The target is a MarR family transcriptional regulator from Clostridium.

Target sequence: MNEGELLKSFMKFKGIHRRMCLNEFRKLEISKGQPKILNYLAENNGSIQKDIAQNCNIEPATVTSILATMERVGFVERRPNADDRRILNVYLTEKGKITQLKLQKAMYNIEKKCFKNFSEEEKKLIKSFFERMYNNLNEGDEATNGKTT

Starting antibody Fv, numbered sequentially along each chain: VH: QVQLQQSGPRLVRPSQTLSLTCAISGDSVSNRRVSWSWIRQSPSRGLEWLGRTFYKDSWENDYAVSVKSRITVNPDTSRNQFTLQLNSVTPEDTALYYCARMNIFASPDSGLYFDYWGQGTLVTVSS VL: QSALTQPASVSGSPGQSITISCTGTSSDDVFLDLVNWYQQHPDKAPKVLLYEVSKRPSGVSSRFSGSKSGNTASLTISGLQAEDQADYHCSSLTDDLKTVFGGGTKLTVL

Every structure here is predicted, and every binding outcome is inferred from those models rather than measured.

## Variant 1: heavy-chain 52, light-chain 34

Heavy-chain R52→N + light-chain L34→D is predicted to destabilize the complex severely. In the starting design, R52 in CDR-H2 forms a salt bridge with target E94, while L34 in CDR-L1 rests against target I98 and L101. The variant cannot be placed reliably on the target, so its contacts are unknown. Removing a charge partner and putting a carboxylate against a hydrophobic patch could both be costly, but the pair doesn't separate them. The starting design remains the incumbent.

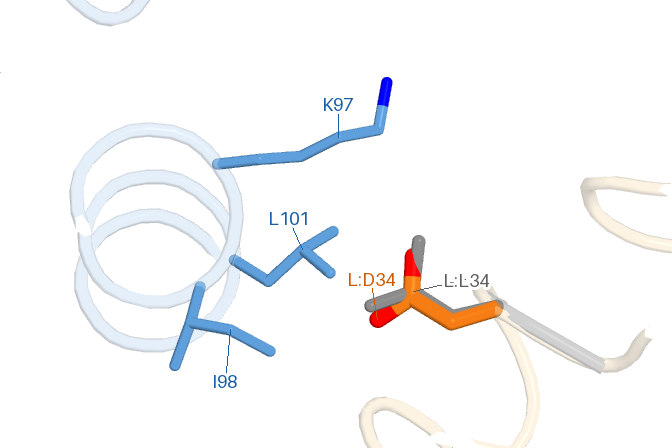
Light-chain L34→D laid onto the earlier design's pose, with the old side chain gray, the new one orange, and target K97, I98 and L101 blue. These views use one predicted model apiece and draw its polar contacts as dashes; the text counts only contacts that most of the models share.

## Variant 2: light-chain 33 and 99

With light-chain D33→E + T99→V, predicted affinity is essentially unchanged. The longer acid in CDR-L1 lies against target L101 just as the aspartate does, and position 99 in CDR-L3 makes no consistent target contact with either side chain. Neither swap is kept.

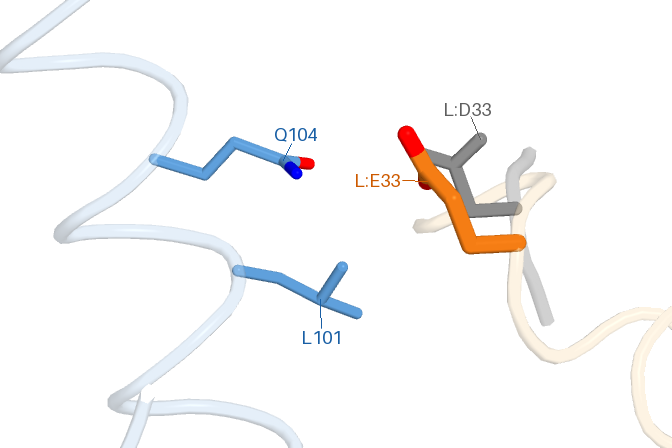
Light-chain D33→E beside target L101 and Q104.

## Variant 3: heavy-chain 105, light-chain 93

Heavy-chain F105→A + light-chain L93→I is computed to be neutral. The phenylalanine in CDR-H3 lies against target E77 and T93, whereas alanine only grazes target E77 and R79. Position 93 in CDR-L3 stays at the fringe of target I98, and light-chain L34 loses its packing there. That a whole ring can go without net cost suggests it contributes little on this polar surface. The incumbent stays.

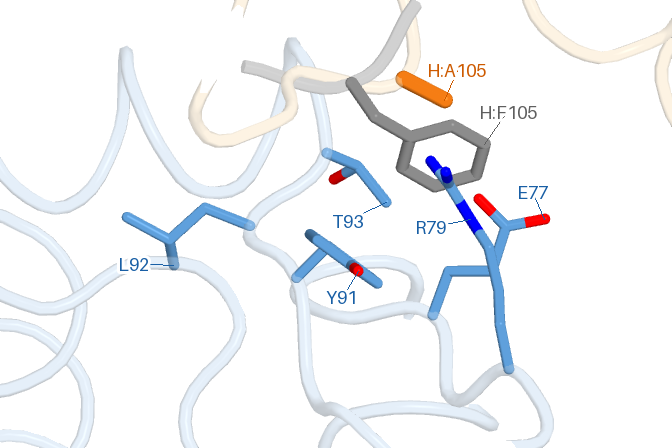
Heavy-chain F105→A with target E77, R79, Y91, L92 and T93.

## Variant 4: heavy-chain 33, light-chain 93

Predicted affinity holds level for heavy-chain R33→S + light-chain L93→F. R33 in CDR-H1 sits against target R79, bringing two positive charges together, and serine replaces that contact with a hydrogen bond. Relief of repulsion may be offset by lost packing. Light-chain F93, despite its size, still only brushes target I98. Both swaps are set aside.

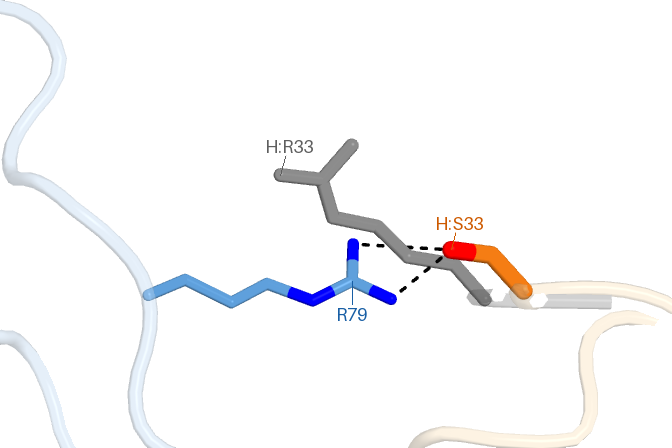
Heavy-chain R33→S next to target R79.

## Variant 5: heavy-chain 104

Heavy-chain I104→V makes no appreciable difference to predicted affinity. Either residue at this CDR-H3 position leans on target E94 and shares a backbone-to-backbone hydrogen bond with it, which needs no particular side chain. Heavy-chain A106 loses its packing against target K97, as does light-chain L34 against target I98, without evident penalty. The incumbent keeps isoleucine.

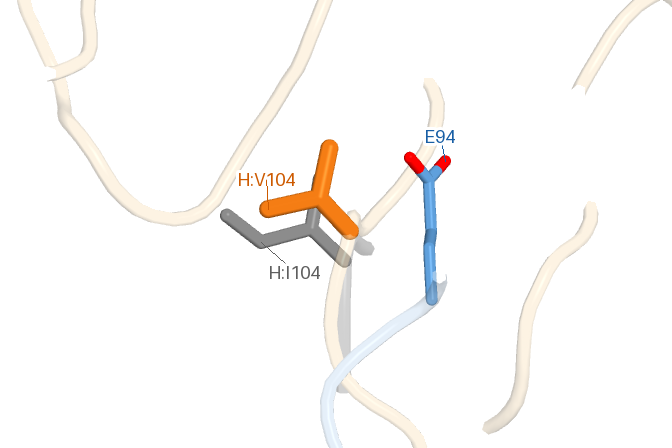
Heavy-chain I104→V against target E94.

## Variant 6: heavy-chain 106

Heavy-chain A106→L is predicted to stabilize the complex. The alanine in CDR-H3 already hydrogen-bonds through its backbone to target N45 and L92, and contacts target K97. Leucine preserves all of this and adds packing against target L92. The extra buried nonpolar surface probably explains the gain, which comes despite the loss of the salt bridge from light-chain E52 to target K97. This variant becomes the incumbent.

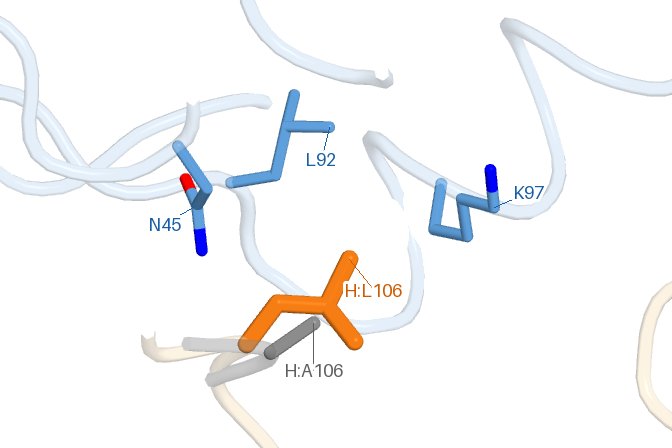
Heavy-chain A106→L among target N45, L92 and K97.

## Variant 7: light-chain 31

For light-chain F31→I, predicted affinity is lower. The CDR-L1 ring spans I98, L101 and K102 on the target helix, while isoleucine reaches only I98. Nearby charges also rearrange: light-chain D28 loses its salt bridge to target K105, and light-chain E52 regains its bridge to target K97, which now also has the like charge of light-chain K55 close by. Reduced coverage of the helix, together with these shifts, may account for the loss. F31 is retained.

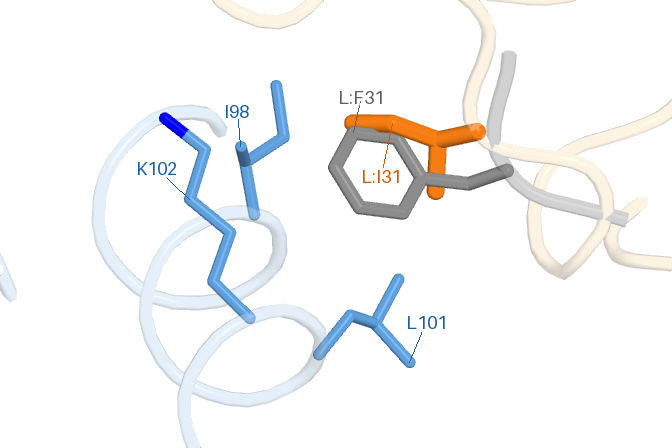
Light-chain F31→I facing target I98, L101 and K102.

## Variant 8: heavy-chain 33 and 52

Heavy-chain R33→G + R52→K is computed to be neither favorable nor unfavorable. Glycine hardly reaches target R79, and lysine maintains the salt bridge to target E94. Elsewhere, heavy-chain F105 gains packing against target R79 and Y91, and light-chain D29 against target K105, while light-chain F31 loses its packing along the helix. The gains may compensate, so those F31 contacts are apparently not indispensable. The incumbent is unchanged.

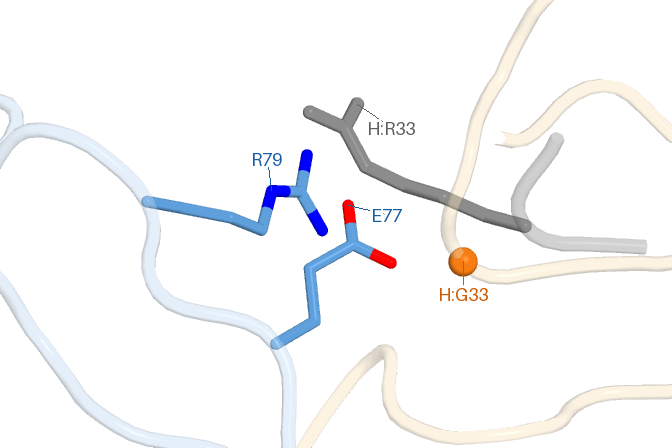
Heavy-chain R33→G near target E77 and R79.

## Variant 9: light-chain 34

Light-chain L34→K is computed to be strongly unfavorable. In the incumbent, the leucine nestles against target K97 and L101; the variant yields no trustworthy binding geometry. A lysine here would presumably bury a charge against hydrophobic surface, right beside a target lysine. Together with the aspartate in variant 1, this suggests that the position tolerates neither charge. The swap is dropped.

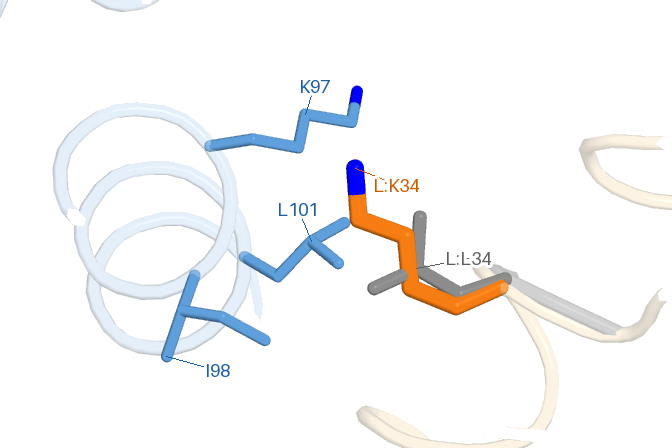
Light-chain L34→K laid onto the earlier design's pose, with target K97, I98 and L101.

## Variant 10: heavy-chain 105, light-chain 34

Predicted affinity is higher with heavy-chain F105→S + light-chain L34→I. Serine trades the ring's packing for hydrogen bonds to target E77 and R79, including a backbone bond to R79, while isoleucine keeps the leucine's contacts with target K97 and L101. Heavy-chain L106 switches a backbone hydrogen bond from target N45 to R79, heavy-chain P108 settles against target Y91, and light-chain D33 hydrogen-bonds to target Q104.

A small hydroxyl plausibly suits these charged strand residues, offering bonds that the alanine of variant 3 cannot. Neither swap is tested alone, however, so the credit belongs to the pair. Both enter the incumbent.

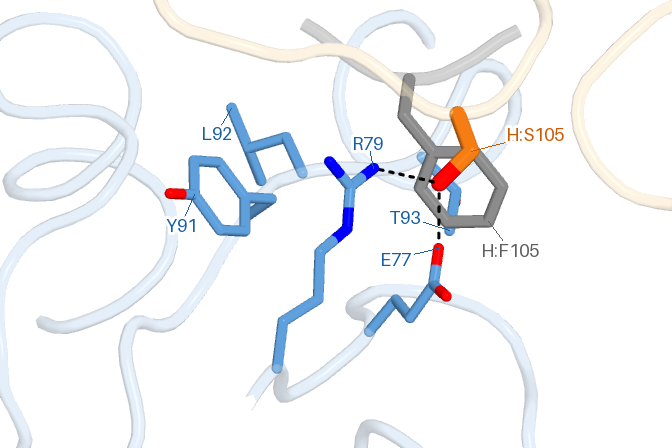
Heavy-chain F105→S with target E77, R79, Y91, L92 and T93.

## Variant 11: heavy-chain 104

Heavy-chain I104→L leaves predicted affinity about where it is. Leucine retains the backbone hydrogen bond to target E94 but not the packing. Heavy-chain S105 and L106 lose hydrogen bonds to target R79, and heavy-chain L112 comes away from target K97. In exchange, heavy-chain L106 recovers its bond to target N45 and light-chain L97 meets target K95. These shifts seem to cancel, and the incumbent stands.

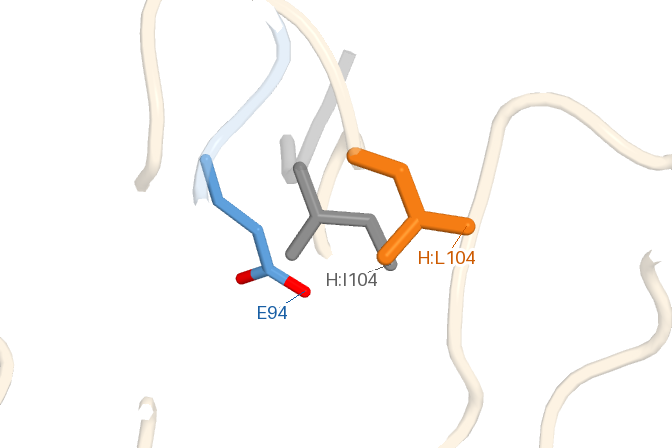
Heavy-chain I104→L against target E94.

## Variant 12: heavy-chain 112

With heavy-chain L112→R, predicted affinity is far lower. This CDR-H3 leucine fits against target E94 and K97, and the arginine variant has no dependable modelled pose. Although arginine might seem a partner for target E94, it probably finds too little room and meets repulsion from target K97. Leucine stays.

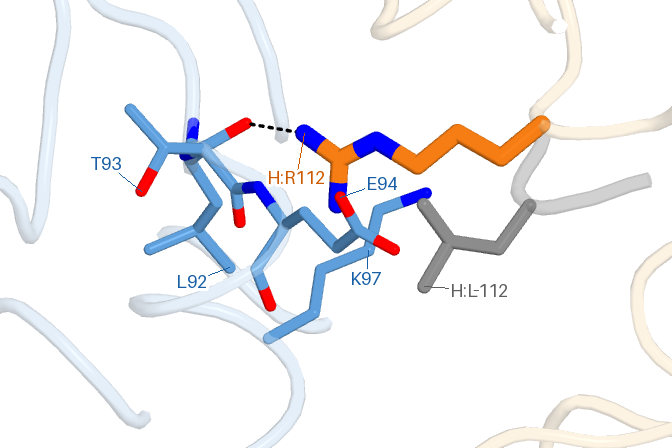
Heavy-chain L112→R laid onto the earlier design's pose, with target L92, T93, E94 and K97.

## Variant 13: heavy-chain 102

Heavy-chain M102→K is computed to be favorable. The methionine in CDR-H3 only skims target E94, whereas lysine forms a salt bridge with it. Light-chain L93 and L97 gain packing against target E94 and K95, respectively, while light-chain D33 loses its bond to target Q104. Unlike the swap at heavy-chain 112, this one adds a positive charge where there is little target contact to sacrifice, which likely explains the contrast. K102 joins the incumbent.

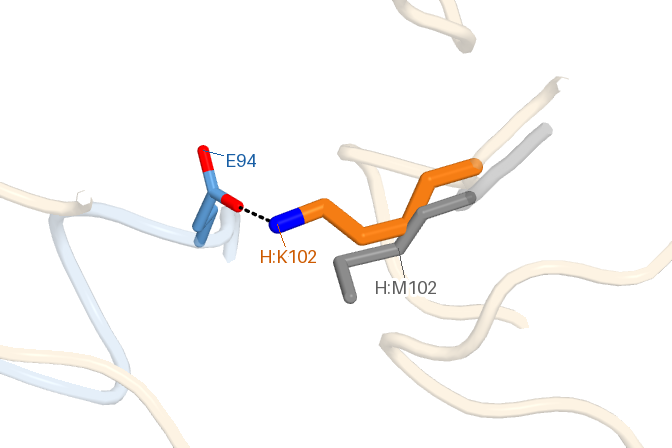
Heavy-chain M102→K beside target E94.

## Variant 14: heavy-chain 104 and 107

Together, heavy-chain I104→L + S107→M are predicted to stabilize the complex. L104 keeps both the backbone bond and the packing with target E94. Further along CDR-H3, serine scarcely contacts target N45, R79 and Y91, but methionine lies against the latter two. Heavy-chain L106 regains its bond to target N45, while light-chain I34 and L93 lose packing against target L101 and E94, respectively.

Since I104→L alone is neutral in variant 11, methionine covering the arginine and the aromatic ring is the likelier contributor, though that comparison uses an earlier incumbent. Both swaps are carried forward.

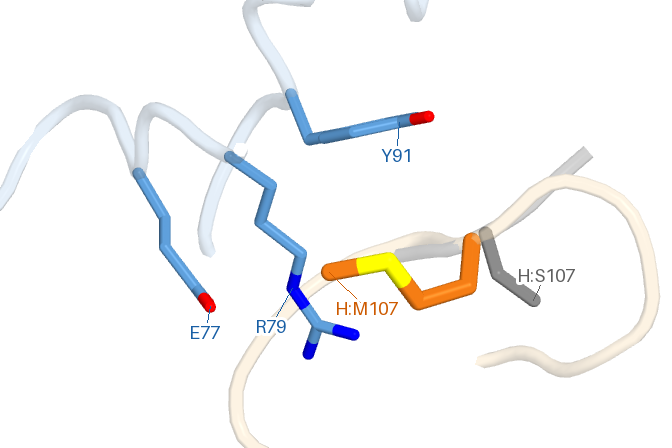
Heavy-chain S107→M with target E77, R79 and Y91.

## Variant 15: heavy-chain 33, light-chain 31

Heavy-chain R33→D + light-chain F31→I is computed to be highly unfavorable. In this incumbent, R33 forms a salt bridge with target E77 while sitting close to target R79. Aspartate reverses the arrangement, pairing with R79 but facing the like charge of E77. Light-chain I31 holds target I98 and L101 but loses K102.

A new bridge from heavy-chain K56 to target E77 and renewed packing of light-chain L93 against target E94 do not rescue the variant. F31→I is already unfavorable in variant 7, and the aspartate may add to that, but the contacts don't fully explain so large a drop. Neither swap is kept.

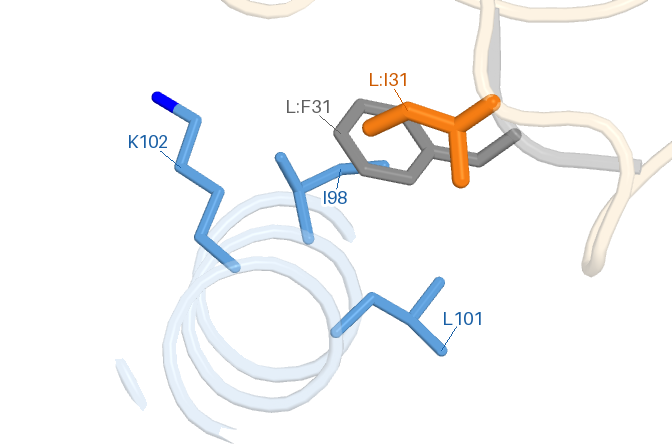
Light-chain F31→I alongside target I98, L101 and K102.

## Variant 16: heavy-chain 107

After heavy-chain M107→Y, predicted affinity is much the same. Tyrosine covers target R79 and Y91 as methionine does, and adds packing and a hydrogen bond with target E77. Light-chain I34 also regains target L101. The extra contacts bring no clear benefit, perhaps because covering target R79 and Y91 is what matters most here. The incumbent keeps methionine.

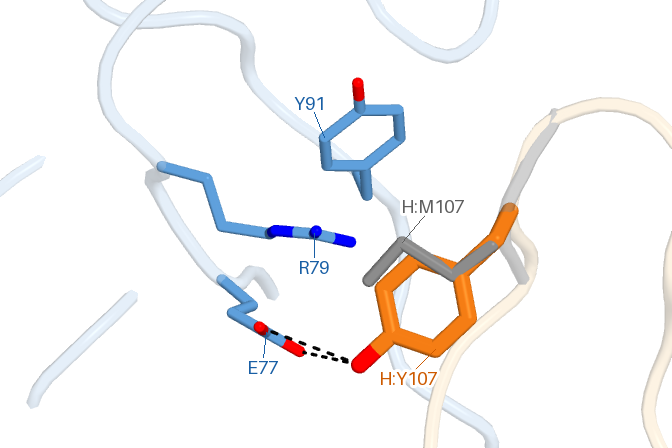
Heavy-chain M107→Y with target E77, R79 and Y91.

## The resulting design

Variant 14 is the best overall, with predicted affinity far higher than the starting design's. It carries heavy-chain M102→K + I104→L + F105→S + A106→L + S107→M and light-chain L34→I.

Final sequence: VH: QVQLQQSGPRLVRPSQTLSLTCAISGDSVSNRRVSWSWIRQSPSRGLEWLGRTFYKDSWENDYAVSVKSRITVNPDTSRNQFTLQLNSVTPEDTALYYCARKNLSLMPDSGLYFDYWGQGTLVTVSS VL: QSALTQPASVSGSPGQSITISCTGTSSDDVFLDIVNWYQQHPDKAPKVLLYEVSKRPSGVSSRFSGSKSGNTASLTISGLQAEDQADYHCSSLTDDLKTVFGGGTKLTVL

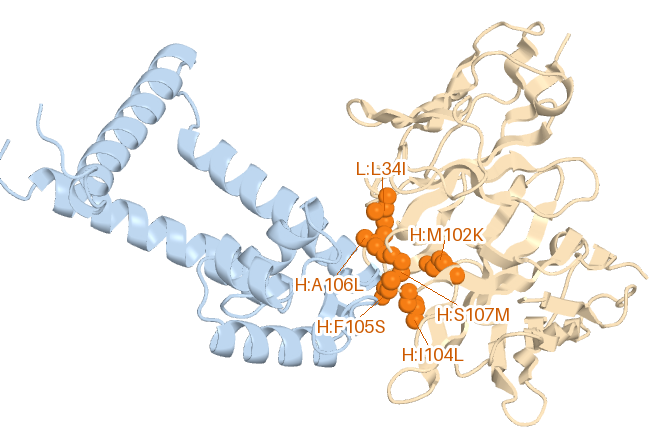
The whole final complex, with the target pale blue, the binder pale orange, and side chains that differ from the start as orange spheres.

## What this target wants

The predictions favor a CDR-H3 whose backbone bonds to target E94 and L92 through heavy-chain 104 and 106. Isoleucine, valine and leucine all serve at 104, while leucine is preferred to alanine at 106. Target E94 is best met by positive side chains at heavy-chain 52 and 102. Over target E77, R79 and Y91, the favored combination is a small hydrogen-bonding residue at heavy-chain 105 and a larger one, methionine or tyrosine, at 107, although both gains come from paired swaps.

Along the target helix from K97 to K102, the models favor nonpolar cover: phenylalanine at light-chain 31, leucine or isoleucine at light-chain 34, and leucine at heavy-chain 112. They argue against putting charge at those last two positions, and against replacing the ring at light-chain 31 with isoleucine, especially alongside an acid at heavy-chain 33.